The surface that this binder covered lay on a putative phage-associated protein from Bacillaceae, where several helices and the loops beside them presented a mix of hydrophobic and polar side chains. The binder was a minibinder of 67 residues. Every structure and every effect on binding described here came from computation, and none from experiment.

The target's sequence: MCAYKALDVADYIVQYCNTTGKKITHLQLQKILYFSEAKYLVNNSNLFDDTISKWRMGPVVERVYHEYKTFGSSNISYVPKRLTFKSDGTIALTSFDPDSIEEKDKKEIEKIVDEYIINSPFTLVQATHDHYPWKKDEALINAGTHGLSYDKSELKDFFKNNPSAFEVK

The starting binder: MTDKEYLKYILEKYKEIKENSSSQKETDQRFFDFLEEIAKEVFAEGNVELANAIVSFMFELDYKIQQ

The predicted pose of the binder on its target:
């Protein structure tokens, strides 16, 4: 099974929230992507191929950051359309296609969203700060070190050995 | 403390940090540290709405620090 682009997963999460009346902020979206990848990793799979960066506000997928930063602190109210250059030399404004996500993964993503969306942005960030993969690099992150990212093998091992880390208090 | 009192305090602290820092990067990092403590206090007081606004601003500031 091939992993997705994180942006496709993010777009699906936003669409699911928008069509089911769940409010989601950009910061919540980033943390839900992190927990989603972790859940797939402990089951010997990957949800997305993108790296997850270590920021002061916890895990961030940077491609998703750039696409959703325009919402600032507001609830994300739509999936952005994007300009694409086609092979025939034309430019198109494309909408997200939810069929890019397989049905089994749609159901799993929806379950994960429902588990985490009840938590405030503050609470989700604090939970990720308590995770050893972030905490071990805390001094470097807070000093502004660039280019720090999660090692997905380490992330898998952390959650396998510490399954309570999936719980947000 | 009221929202208005917090906002005044935050602005005063920003000015103090800016005056005592040698660069905008240092200012942003120290302001982030301060906001992190304030967000924790505000959240602990039950003012979830203000806490979420502060952390959302911190996310934007984090982006600047990453540049």

The binder's second helix lay against the target's Arg56, Met57 and Phe122, while its third ran from the target's Pro121 past Leu27 to Trp55 and His146. Each trial made one mutation in the reference, meaning the best design so far, initially this starting binder.

Carrying Ala39Phe, the binder was predicted to interact far more weakly than the reference. Ala39, in the second helix, had rested against the target's Phe122. The mutant could not be placed with confidence, so its contacts were unknown, but there may have been no room for another ring.

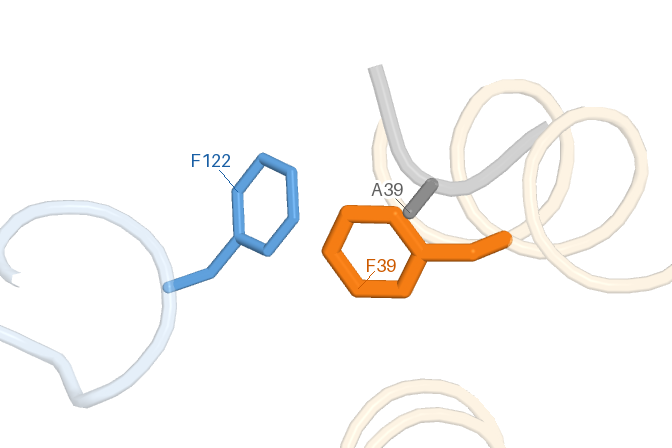
Ala39Phe beside the target's Phe122, with the old side chain gray, the new one orange and target residues blue. In every panel, a dashed line is a polar contact in that particular model; some don't hold up in repeat predictions, and the text doesn't count them.

For Ala39Ser, predicted binding was about steady. Serine still touched the target's Phe122, and the binder's Val55 picked up Pro121. Small size apparently mattered more here than polarity. The reference kept its alanine.

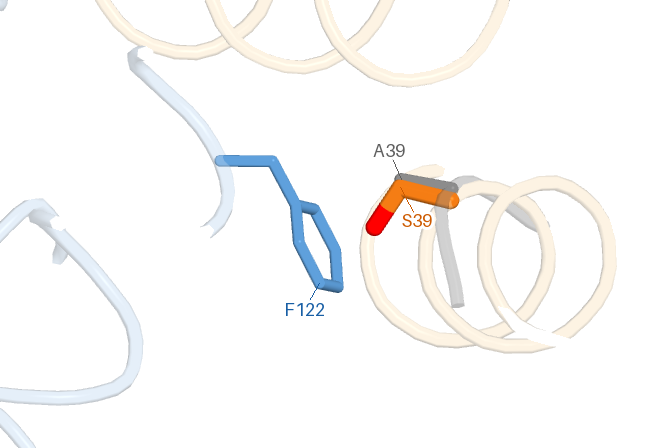
Ala39Ser beside the target's Phe122.

Modelled binding, given Met58Lys, dropped. Like methionine, lysine at this third-helix position lay against the target's Met57, but the binder's Glu36 lost its salt bridge to Arg56, and its Val55 lost Leu27. A positive charge probably suited this greasy spot near an arginine poorly.

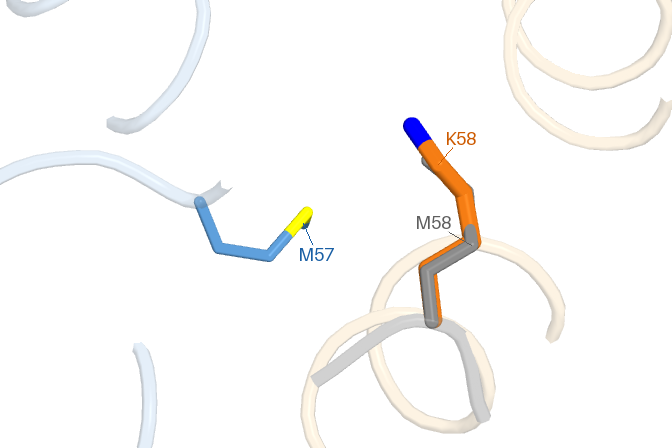
Met58Lys beside the target's Met57.

Once Val55Glu was introduced, the computed interaction weakened. The binder's valine had sat among the target's Leu27, Met57 and Phe122. Glutamate gained a hydrogen bond to the Phe122 backbone but gave up Leu27, and the binder's Ala39 lost Phe122. Burying a charge likely cost more than that bond repaid.

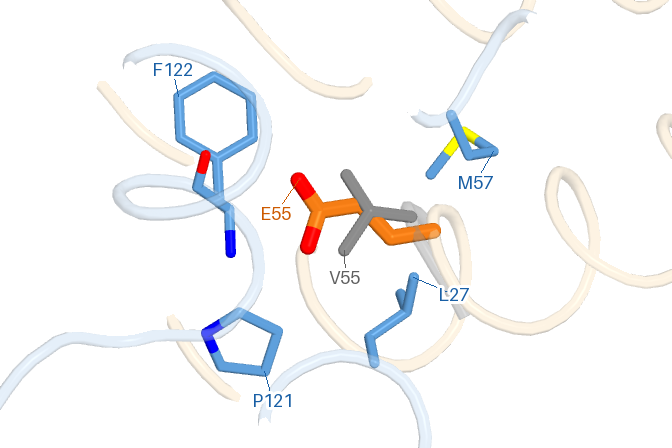
Val55Glu among the target's Leu27, Met57, Pro121 and Phe122.

With Met58Trp, the predicted verdict was far worse. Methionine had leaned on the target's Met57, whereas the tryptophan variant yielded no trustworthy placement. The rigid indole was perhaps too bulky.

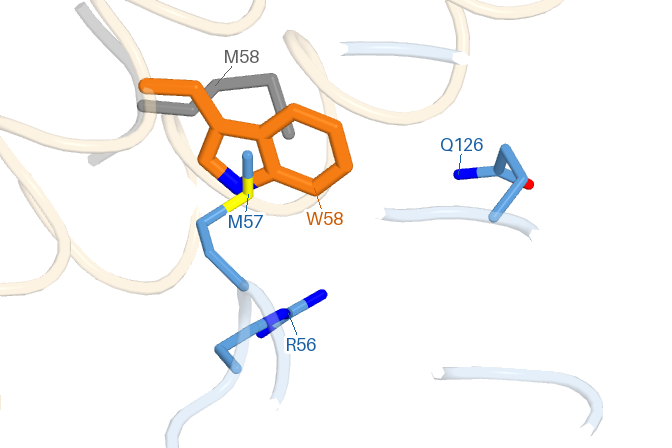
Met58Trp near the target's Arg56, Met57 and Gln126.

Carrying Tyr63His, the binder roughly matched the reference in predicted binding. This tyrosine, late in the third helix, had touched the target's Trp55, Tyr65 and His66 and hydrogen-bonded to Lys69. Histidine retained only Trp55 and Tyr65, which suggested that these aromatic neighbors mattered most. The reference stayed unchanged.

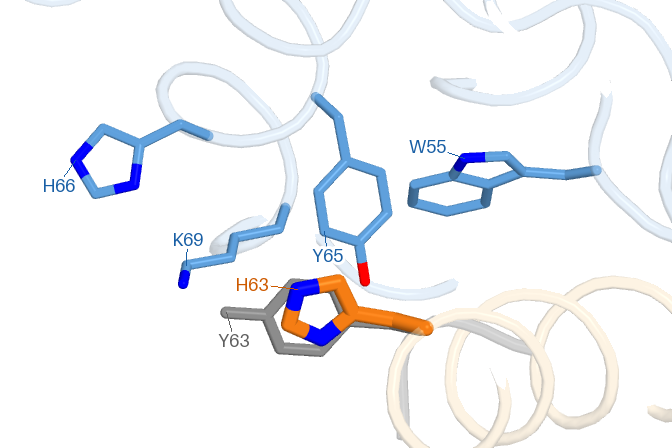
Tyr63His with the target's Trp55, Tyr65, His66 and Lys69.

For Lys25Leu, computed binding was essentially level. Neither side chain at this second-helix position made lasting contact with the target, so swapping charge for grease presumably had little to act on. The mutation was not kept.

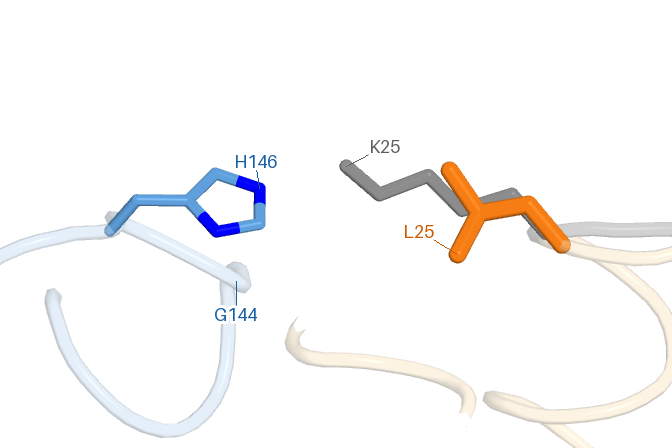
Lys25Leu with the target's Gly144 and His146.

Predicted binding, given Phe59Met, fell. The binder's phenylalanine, midway along the third helix, had nestled among the target's His26, Leu27, Gln30, Trp55, Met57, Val60 and Tyr65. Methionine no longer reached Met57 or Val60, and a slender chain seemingly filled this pocket less well than a broad ring.

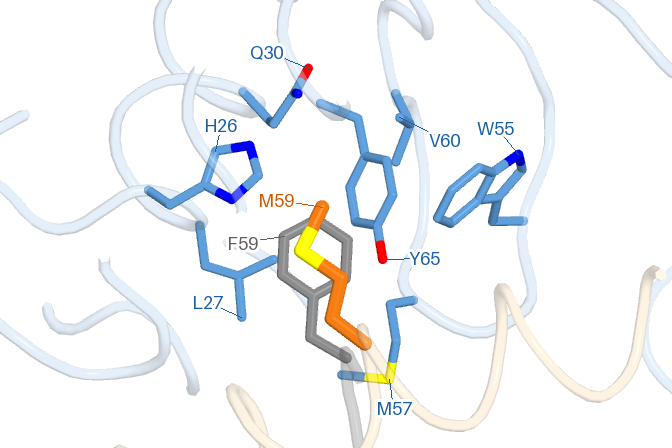
Phe59Met among the target's His26, Leu27, Gln30, Trp55, Met57, Val60 and Tyr65.

Once Tyr63Phe was introduced, the modelled interaction persisted nearly unaltered. The ring still met the target's Trp55, Tyr65 and His66, but without a hydroxyl it lost the hydrogen bond to Lys69. As with histidine, that bond appeared dispensable. Tyrosine remained in the reference.

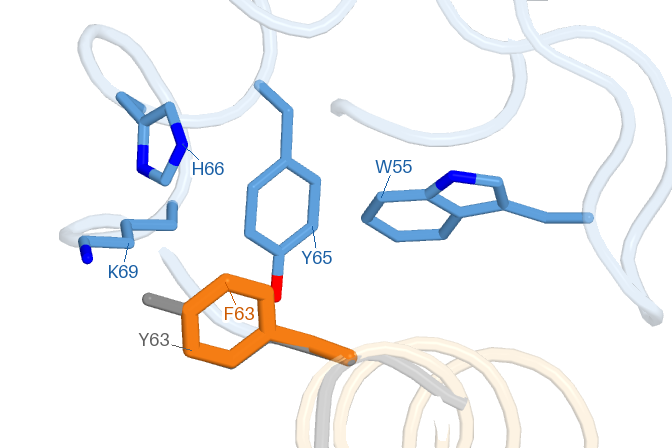
Tyr63Phe with the target's Trp55, Tyr65, His66 and Lys69.

With Met58Ile, the computed verdict was worse. Isoleucine touched the target's Met57 just as methionine had, so the contacts offered no explanation. Taken with lysine and tryptophan, the result hinted that this site preferred a side chain at once uncharged, unbranched and flexible.

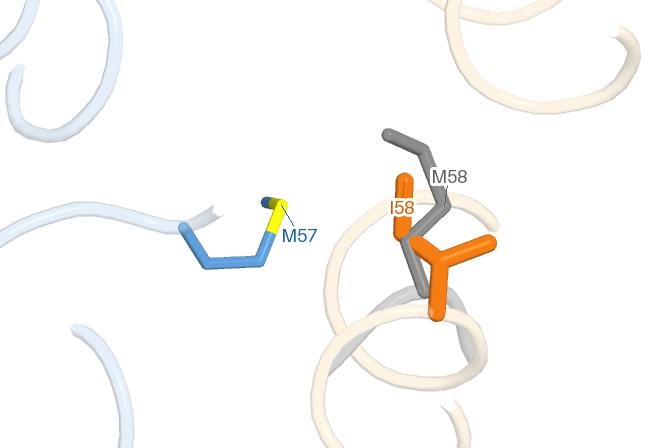
Met58Ile beside the target's Met57.

Carrying Asp62Trp, the binder formed a weaker predicted interaction than the reference. The third-helix aspartate had lain along the target's loop from Trp55 to Met57, hydrogen-bonding to the backbone of Arg56 and Met57. Tryptophan kept Trp55 and Arg56 and reached Gly144, but lost Met57 and those bonds.

Elsewhere, the binder's Asn52, Val55 and Glu60 gained contacts, while its Lys40 and Gln66 lost theirs. The added bulk apparently could not replace a carboxylate matched to the loop's backbone.

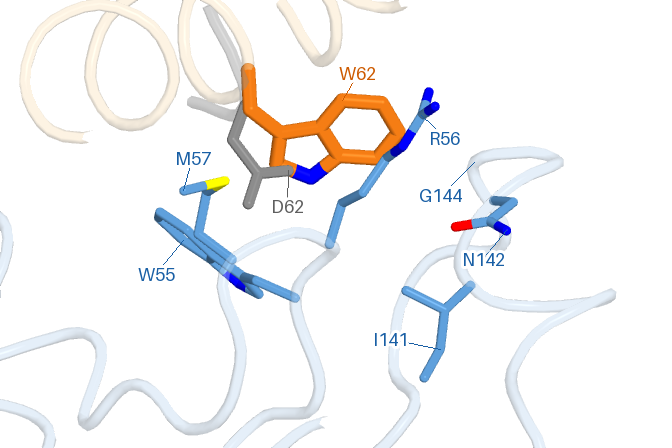
Asp62Trp near the target's Trp55, Arg56, Met57, Ile141, Asn142 and Gly144.

For Asn52Tyr, modelled binding was lower. Asparagine, early in the third helix, had touched the target's Pro121, and tyrosine added Phe122. However, the binder's Val55 lost Leu27 and Met57, and its Glu36 lost the Arg56 salt bridge, as though the ring had nudged the binder out of position.

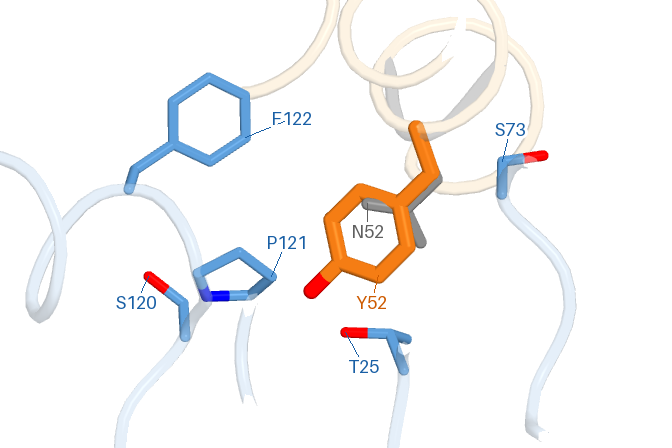
Asn52Tyr near the target's Thr25, Ser73, Ser120, Pro121 and Phe122, with the old binder laid onto the new pose.

Computed binding, given Asn52Arg, declined. Arginine left the target's Pro121 to hydrogen-bond with Asn75, and the binder's Val55 lost Met57. Again, a large side chain seemed to disturb the neighboring packing.

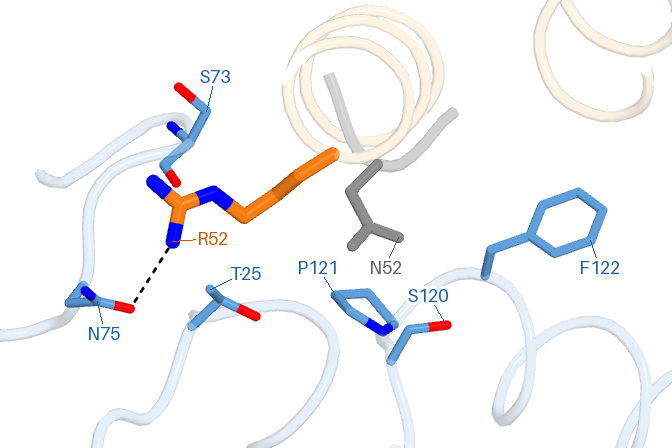
Asn52Arg near the target's Thr25, Ser73, Asn75, Ser120, Pro121 and Phe122.

Once Asn52Asp was introduced, the predicted interaction strengthened. Aspartate kept the target's Pro121 and added hydrogen bonds to Ser120 and the Phe122 backbone, while the binder's Val55 also gained Pro121. These target residues marked the start of a helix, where free backbone amides tend to welcome a negative charge. That could explain why a short acid suited the site better than asparagine, tyrosine or arginine. This design became the reference.

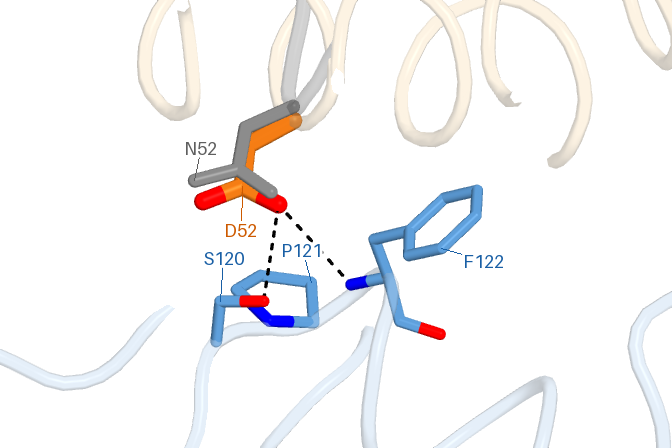
Asn52Asp with the target's Ser120, Pro121 and Phe122.

With Gln66Arg, made on top of Asp52, the predicted verdict was better. Near the end of the binder's third helix, either residue lay against the target's Trp55 and hydrogen-bonded through its backbone to His146. Arginine can stack favorably on tryptophan, but the unchanged contacts left the cause open. The mutation was carried forward.

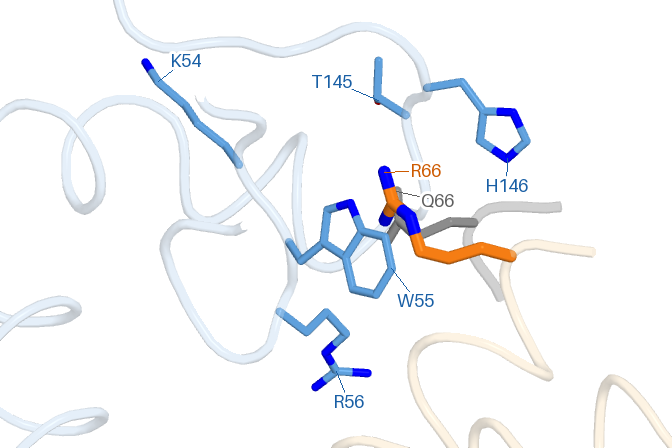
Gln66Arg near the target's Lys54, Trp55, Arg56, Thr145 and His146.

Carrying Ser56Glu as well, the binder was predicted to interact more strongly than the reference. The third-helix serine had touched only the target's Ser73. Glutamate kept that contact, extended to Thr25, Leu27 and Pro121, and hydrogen-bonded to Thr25. Its length probably let it pack along its stem while its tip found a polar partner. This mutation was kept too.

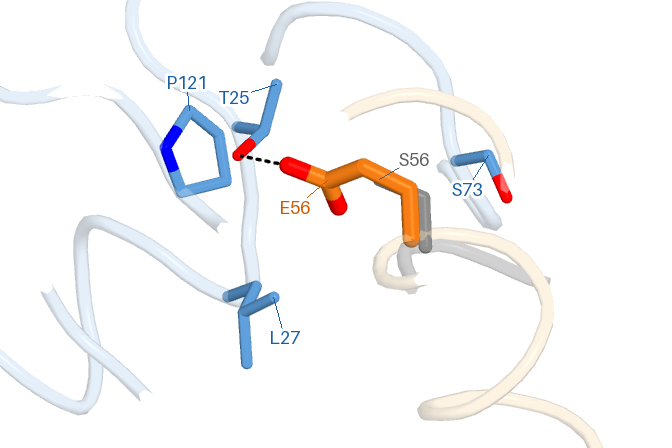
Ser56Glu with the target's Thr25, Leu27, Ser73 and Pro121.

The best design overall combined Asn52Asp, Gln66Arg and Ser56Glu, and its predicted binding was far better than at the start. In its confidently modelled interface, the binder's unmutated Glu60 also hydrogen-bonded to the target's Ser73.

The final binder: MTDKEYLKYILEKYKEIKENSSSQKETDQRFFDFLEEIAKEVFAEGNVELADAIVEFMFELDYKIRQ

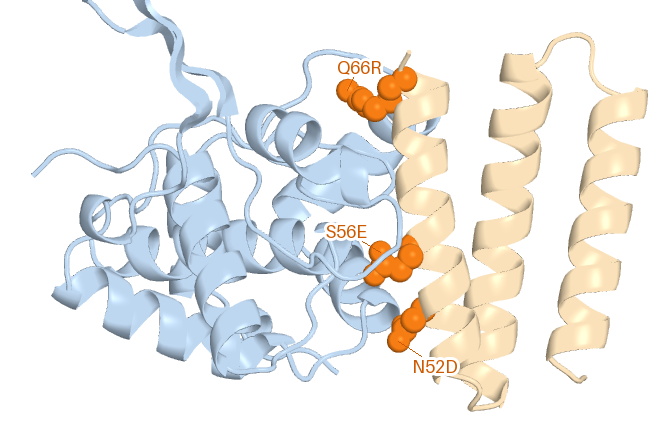
The whole final complex, with the target pale blue, the binder pale orange and the side chains that differ from the start as orange spheres.

So what did this target want? The predictions favored a hydrophobic center on the binder: phenylalanine at 59 in the pocket by the target's Trp55 and Tyr65, valine at 55 against Leu27 and Phe122, and methionine at 58 against Met57. Around it they favored well-placed acids: aspartate at 52 for the helix start, glutamate at 56 for Thr25, and aspartate at 62 for the backbone of Arg56 and Met57.

They also preferred arginine to glutamine at binder position 66 and a small residue at 39, while accepting any of the rings tried at 63. The binder's salt bridges from Asp33 and Glu36 to the target's Arg56 were present at the start and the finish, but were never tested directly. The predictions argued against bulky residues at 39, 52, 58 and 62, charge at 55 or 58, branching at 58, and losing the ring at 59.